# Side-chain replacements in a minibinder against a DUF86 protein

The target was a DUF86 domain-containing protein from Spirochaetaceae.

Target sequence: MHYNGVVQRKIAMLDDQLLQIEKHISSLSYEEFKDNWLLKSGAERALQVAVEIMIDIAERIIALNNAGPAESAAKAMEKLESLEIIKSAEPYRSMVKFRNIIVHEYEEIDPQIMWDLLQNRLDDFRAFRDELDQVK

Starting binder: MPNYDDYNPEQKAVLDRAREVLEKSPEPRKAANEAVWEVLEKHDEETAAKLLAMIQVIAMEIEEAQQ

Here is the predicted structure of the unmutated complex.
């Protein structure tokens, strides 16, 4: 792993964010989650922050490679793929699209969709981190 | 409220296939939710948002008709 201290600190921030999600939200039952507006709002914000950290890492790596800037956050993931930093832009590009839809486009996201992400897709963020560790 | 007639032919084909799947499902909203990540993966952000909005409407319509 050859990234500078700024990228390493952002990776640590991402890890901390994921830990907080697991500790406070993912450990609950769906019944405890679905009717609690505070937990739902907290989960939305926590996922938003995690995606923003991932985007920030991507943009920083693109800059270090003199390859930027990307036109959008989704394009940033594609650029990491083209630079061979990650093997594929998916699932990271889809995570970015999802965050944009829940934050900026539509309010009526079924709580089950958010819950499924919290239970089943946090490891995608860890996979992103692990791919960065493998870059020579 | 999204309107089916506003979609282009390729998008309508996606929605028609989604309707077929949802009509066979005992839980149309759950099936629509399970399709979210496939739609996000296969379409750009603008198209995905439009498709997901219409798929949710279709699922609600089917669920109401089942009651």
């Amino acid at each position: 792993m050859h990234y500078n201290g700024v990228v390493q600190r952002k990776i640590a921030m991402l890890d901390d964010q994921l830990l907080q999600i697991e500790k406070h939200i993912s450990s609950l039952s769906y019944e405890e989650f679905k009717d609690n507006w505070l937990l739902k709002s907290g989960a939305e914000r926590a996922l938003q922050v995690a995606v923003e950290i991932m985007i920030d890492i991507a943009e920083r790596i693109i800059a270090l490679n003199n390859a930027g800037p990307a036109e959008s956050a989704a394009k940033a993931m594609e650029k990491l793929e083209s630079l061979e930093i990650i093997k594929s832009a998916e699932p990271y590009r889809s995570m970015v699209k999802f965050r944009n839809i829940i934050v900026h486009e539509y309010e009526e996201i079924d709580p089950q969709i958010m819950w499924d992400l919290l239970q089943n897709r946090l490891d995608d963020f860890r996979a992103f981190r692990d791919e960065l560790d493998q870059v020579k | 409220m999204p309107n089916y007639d506003d979609y282009n032919p390729e998008q309508k084909a996606v929605l028609d296939r989604a309707r077929e799947v949802l009509e066979k499902s005992p839980e149309p909203r759950k099936a629509a939710n399970e399709a979210v990540w496939e739609v996000l993966e296969k379409h750009d952000e603008e198209t995905a948002a439009k498709l997901l909005a219409m798929i949710q409407v279709i699922a609600m319509e089917i669920e109401e008709a089942q009651q």

All structures and binding outcomes described here were predicted by computer rather than measured.

## 1. N33→Y, E41→K and L52→N

The modelled interaction was far weaker for this mutant than for the starting design. Originally, binder N33 hydrogen-bonded to target D110, binder E41 lay against target E90, and binder L52 grazed target I101. The mutant could not be placed reliably, so no single replacement could be blamed, and the starting design was kept.

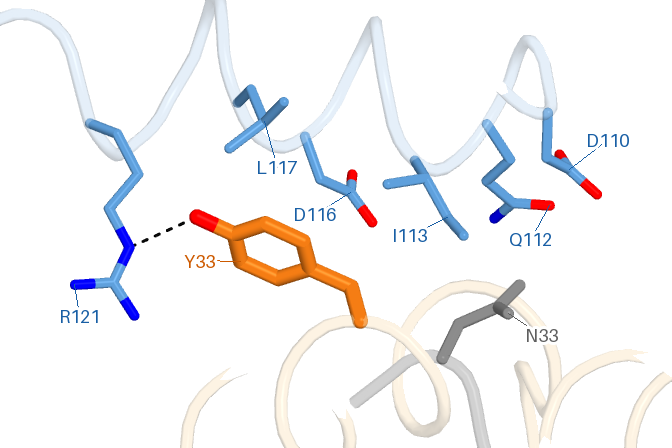
N33→Y near target D110, I113 and D116, with the old side chain in gray, the new one in orange and target residues in blue. These views use one predicted model apiece and draw its polar contacts as dashes; the text follows the consensus of the predictions, so the two can differ.

## 2. M1→G and V39→A

Together these made the modelled interaction much stronger, and the mutant became the best design so far. Neither position, at the binder's N-terminus or in its helix 2, touched the target steadily before or after. Elsewhere, binder N33 traded target D110 and I113 for D116, while binder E45 and L52 gained contact with target Y106 and I109, respectively. Smaller side chains may have let the helices settle differently, but direct contacts did not explain the gain.

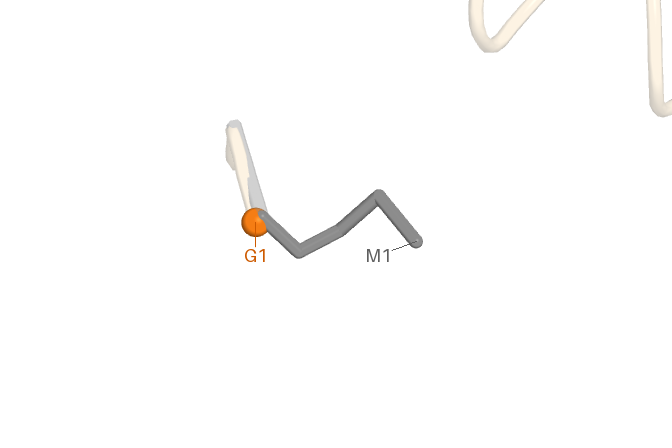
M1→G, with the old binder overlaid on the new pose and no target residue close enough to draw.

## 3. L40→I, E41→K and A53→F

The modelled interaction weakened, and the mutant was set aside. Binder I40 preserved leucine's contacts with target S94, K97 and F98. Binder K41 stayed against target E90, but its backbone hydrogen bonding moved from target S94 to R93 and K97. Binder F53 reached beyond target E107 to E105 and I109, while binder E45 and A49 lost target Y106. The broader reach of the ring may have come at the expense of neighbouring packing.

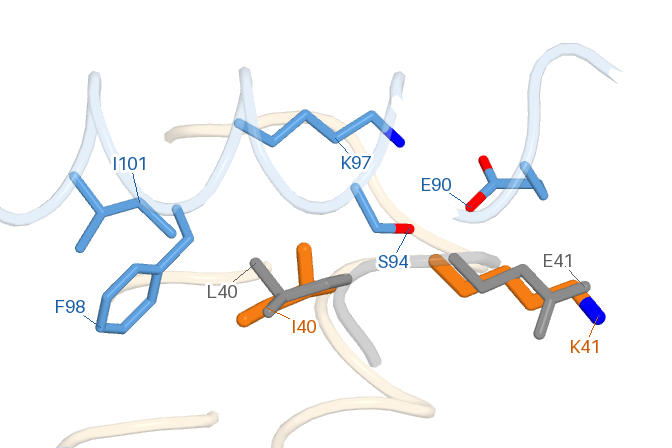
L40→I and E41→K beside target E90, S94, K97 and F98.

## 4. E34→R, V36→T and E41→D

This mutant had a far weaker modelled interaction than the best design so far. Binder E34 had formed a salt bridge with target R121, whereas R34 found no lasting partner. Binder T36 rested against target I113. The shorter binder D41 paired with target R93 but sat close to the like charge of target E90. Contacts with target Y106 and I109 also slipped, leaving several possible causes.

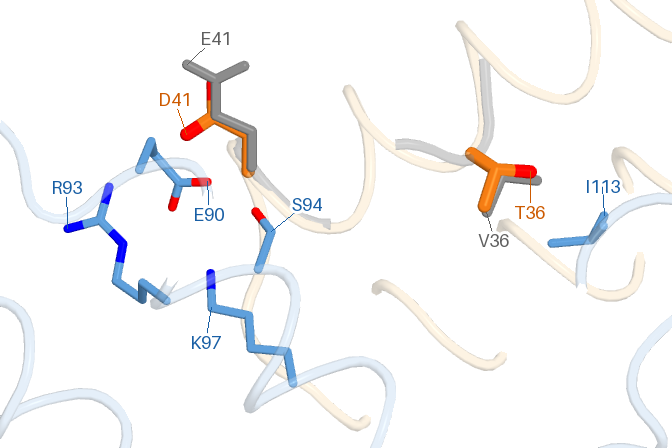
E41→D and V36→T with target E90, R93 and I113.

## 5. E41→Y and L52→K

A large weakening of the modelled interaction followed. Binder E41 had contacted target E90 and S94, and binder L52 had nestled against target F98 and I109. No dependable arrangement emerged for the mutant. A charged lysine would plausibly suit that nonpolar patch poorly, although its effect could not be separated from the tyrosine's.

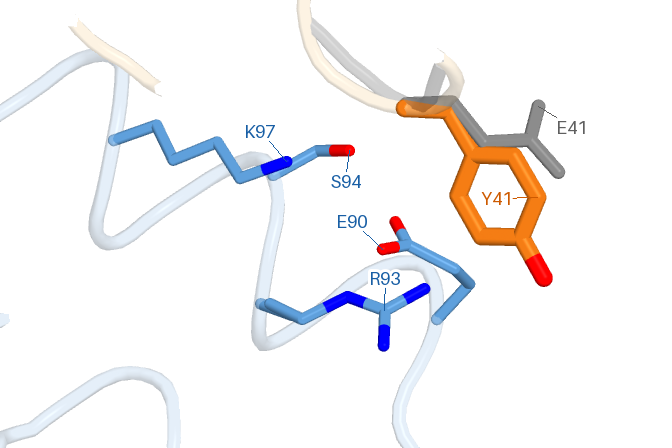
E41→Y, overlaid on the earlier design's pose, near target E90, R93, S94 and K97.

## 6. K30→N, E41→R and Q56→I

With these replacements, the modelled interaction became much weaker. Binder N30 gave up only a faint touch on target Q112, and binder R41 retained target E90 and S94. Binder Q56 had hydrogen-bonded to the backbone of target E108 and D110. Isoleucine kept the packing against target D110 and I113 but had no polar side-chain group to make those bonds, a likely contributor to the loss.

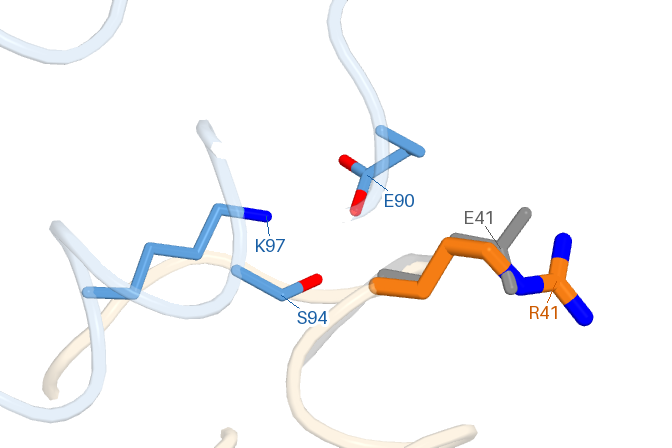
E41→R alongside target E90, S94 and K97.

## 7. E34→Y and E45→K

The pair weakened the modelled interaction greatly. It removed both the binder glutamate that paired with target R121 and the one that hydrogen-bonded to target N100. Binder K45 might have been repelled by nearby target K97, but the mutant's position was too uncertain to confirm this.

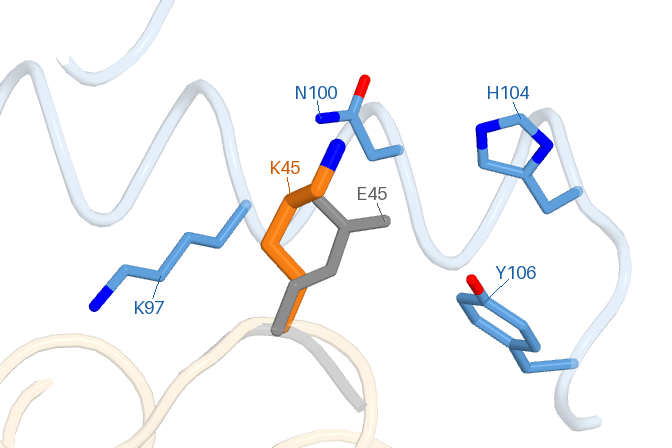
E45→K, superimposed on the earlier design's pose, with target K97, N100 and Y106.

## 8. N33→S and E34→L

The modelled interaction stayed about the same, and neither replacement was carried forward. Binder S33 added a hydrogen bond to target D116, while binder L34 gave up the salt bridge to target R121. Either that bridge mattered little, as is common for charge pairs exposed to water, or the new bond offset its loss.

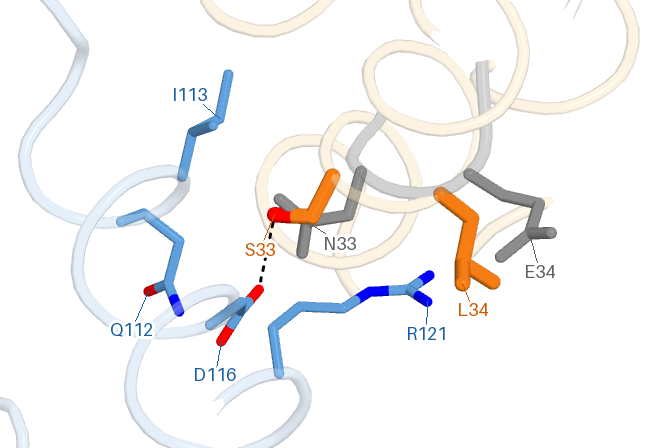
N33→S and E34→L near target D116 and R121.

## 9. L40→T and A49→Y

Here the modelled interaction came out far weaker. Binder L40 had fitted against target S94, K97 and F98, and binder A49 against target I101 and Y106. Threonine offered less nonpolar surface, and tyrosine needed much more room than alanine. Either could have spoiled the fit, though there was no trustworthy complex to inspect.

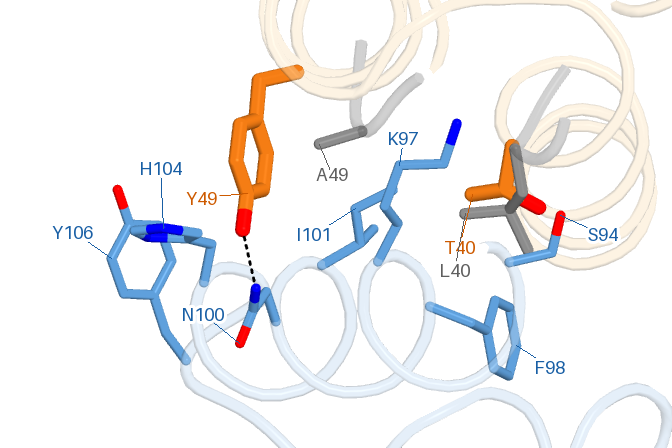
L40→T and A49→Y among target S94, K97, F98, I101 and Y106.

## 10. N33→F, M54→L and M60→I

The modelled interaction grew stronger, and all three replacements entered the best design so far. Where binder N33 had rested on target D116 alone, F33 also reached target L117 and R121. An aromatic ring can cover both a leucine and the hydrocarbon stretch of an arginine, which may have outweighed binder W37 losing target F98 and L117. Binder L54 made no steady contact and I60 only brushed target D110, so F33 was the likeliest contributor, though it was never tested alone.

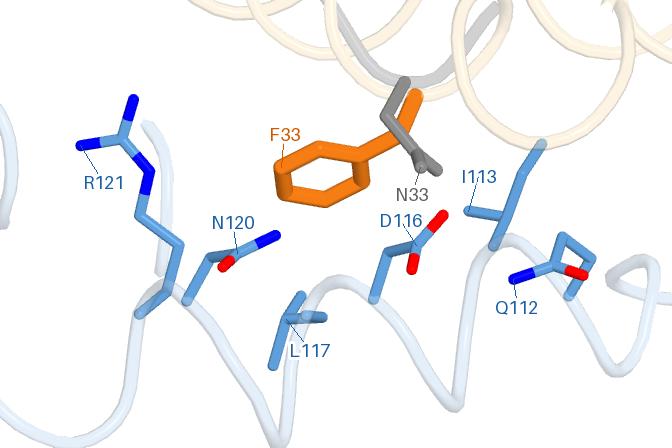
N33→F with target D116, L117 and R121.

## 11. L40→I, E45→M and I60→W

Against the updated design, the modelled interaction was much weaker. None of the new side chains held a steady contact: binder position 40 lost target S94, K97 and F98, and position 45 lost its hydrogen bond to target N100. Isoleucine had preserved the contacts of position 40 in mutant 3, so the nonpolar methionine or bulky tryptophan may have helped dislodge the binder.

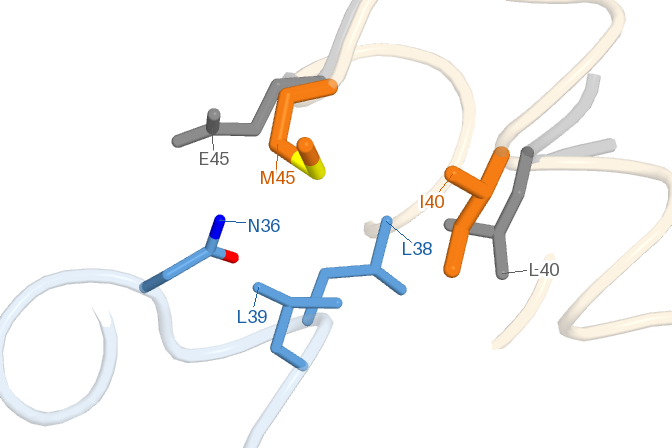
L40→I and E45→M, with the old binder overlaid on the new pose, near target N36, L38 and L39.

## 12. K30→Y, F33→Q and Q56→R

These left the modelled interaction far weaker, with no convincing placement of the binder. In the best design so far, binder K30 formed a salt bridge with target D116, F33 covered target L117, and Q56 bonded to the target's loop backbone. The mutant altered a charge, a ring and a hydrogen-bonding group at once, so their separate costs remained unknown.

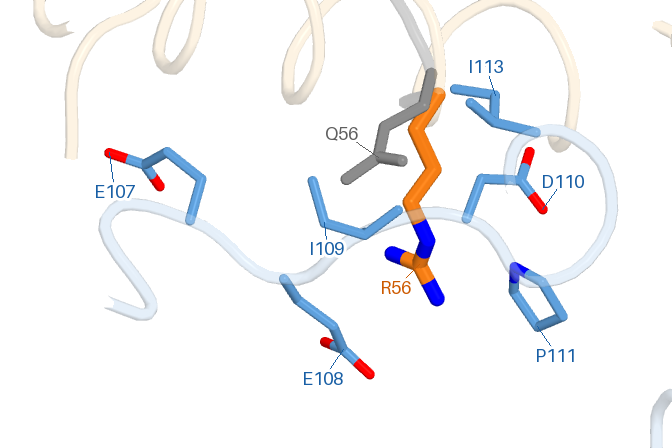
Q56→R beside target E108, I109 and D110.

## 13. W37→Q, L40→Y and Q56→N

The modelled interaction weakened sharply. Binder W37 had lain against target S94, M95 and R121, next to the patch occupied by binder L40. The mutant's contacts could not be established, but glutamine lacked tryptophan's broad face, tyrosine may have crowded the leucine site, and asparagine may have been too short to reach the target backbone.

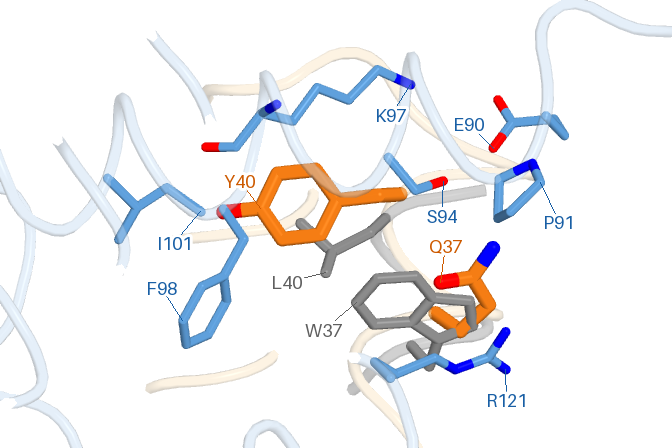
L40→Y and W37→Q, laid over the earlier design's pose, with target S94, K97, F98 and R121.

## 14. R29→P, W37→S and Q56→E

The result was a much weaker modelled interaction. Binder P29 touched target Y30, Q112 and W115 but forfeited arginine's salt bridge to target D110, and the small binder S37 scarcely reached target S94. Binder E56 lost the backbone hydrogen bonds and brought a negative charge close to target D110. Although similar in shape to glutamine, charged glutamate cannot donate a side-chain hydrogen bond, which probably added to the damage.

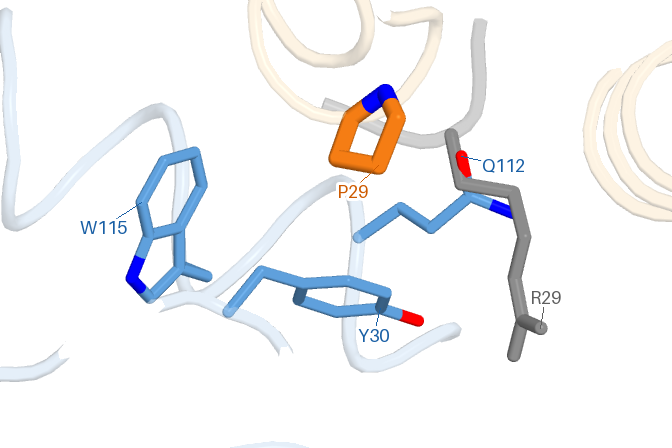
R29→P, with the old binder superimposed on the new pose, near target Y30, Q112 and W115.

## 15. E45→D and Q56→M

This combination made the modelled interaction far weaker. Binder D45 still hydrogen-bonded to target N100. Binder M56 lay against target D110 and I113 but, like isoleucine in mutant 6, made no bonds to the loop backbone. Packing on target Y106 and I109 also diminished. The parallel suggested that nonpolar contact could not stand in for glutamine's amide, although the shorter D45 may have shared responsibility.

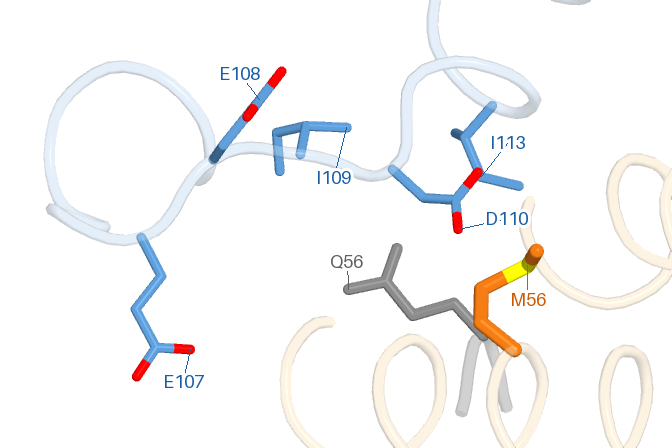
Q56→M next to target E108, D110 and I113.

## 16. N8→T and E38→Q

The modelled interaction was essentially unchanged, and the mutant was not adopted. Neither the binder's loop position 8 nor its helix position 38 engaged the target steadily before or after, consistent with the neutral outcome.

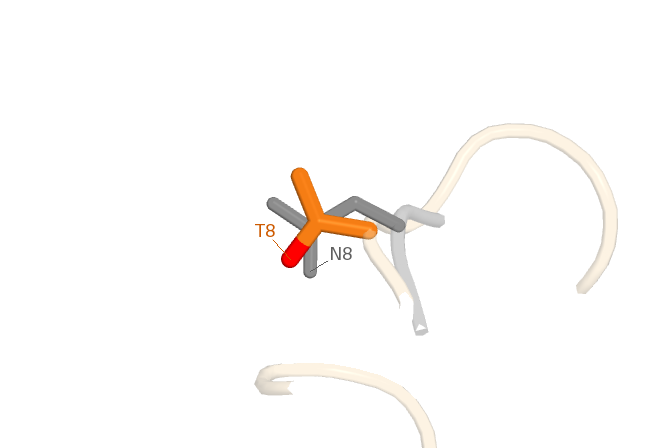
N8→T, with no target residue near enough to be shown.

## The final design and what the predictions favor

Mutant 10 was the best overall, carrying M1→G, N33→F, V39→A, M54→L and M60→I. Its modelled interaction was far stronger than that of the starting design, and its interface was predicted with confidence.

Final binder: GPNYDDYNPEQKAVLDRAREVLEKSPEPRKAAFEAVWEALEKHDEETAAKLLALIQVIAIEIEEAQQ

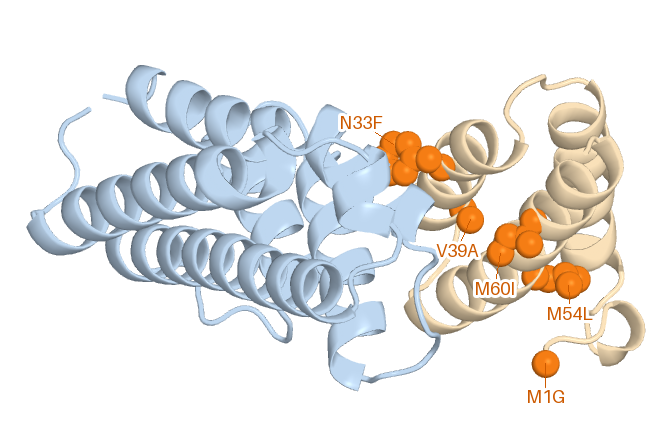
The whole final complex, with the target in pale blue, the binder in pale orange and side chains that differ from the start as orange spheres.

Against this target, the predictions favor large nonpolar side chains along binder helix 2: F33 against target D116, L117 and R121, W37 against target S94, M95 and R121, and L40 against target S94, K97 and F98. On binder helix 3, they favor small alanines at 49 and 53, facing target I101, Y106 and E107, and a leucine at 52 for target I109.

Polar groups complete the predicted interface. Binder Q56 supplies an amide to the backbone of target E108 and D110, binder E45 hydrogen-bonds to target N100, and the positive binder R29 and K30 pair with target D110 and D116. Positions without direct contact also deserve attention, since the largest predicted gain came from M1→G and V39→A together.

Because replacements always came in groups, the warnings are inferences. On the binder, the predictions discourage shrinking W37, exchanging L40 or E45, adding bulky rings at 49 or 53, and making 52 polar. No mutant replacing E41 helped, despite its closeness to the like charge of target E90. They also favor keeping glutamine at 56, where nonpolar, charged and shorter alternatives all accompanied a far weaker modelled interaction.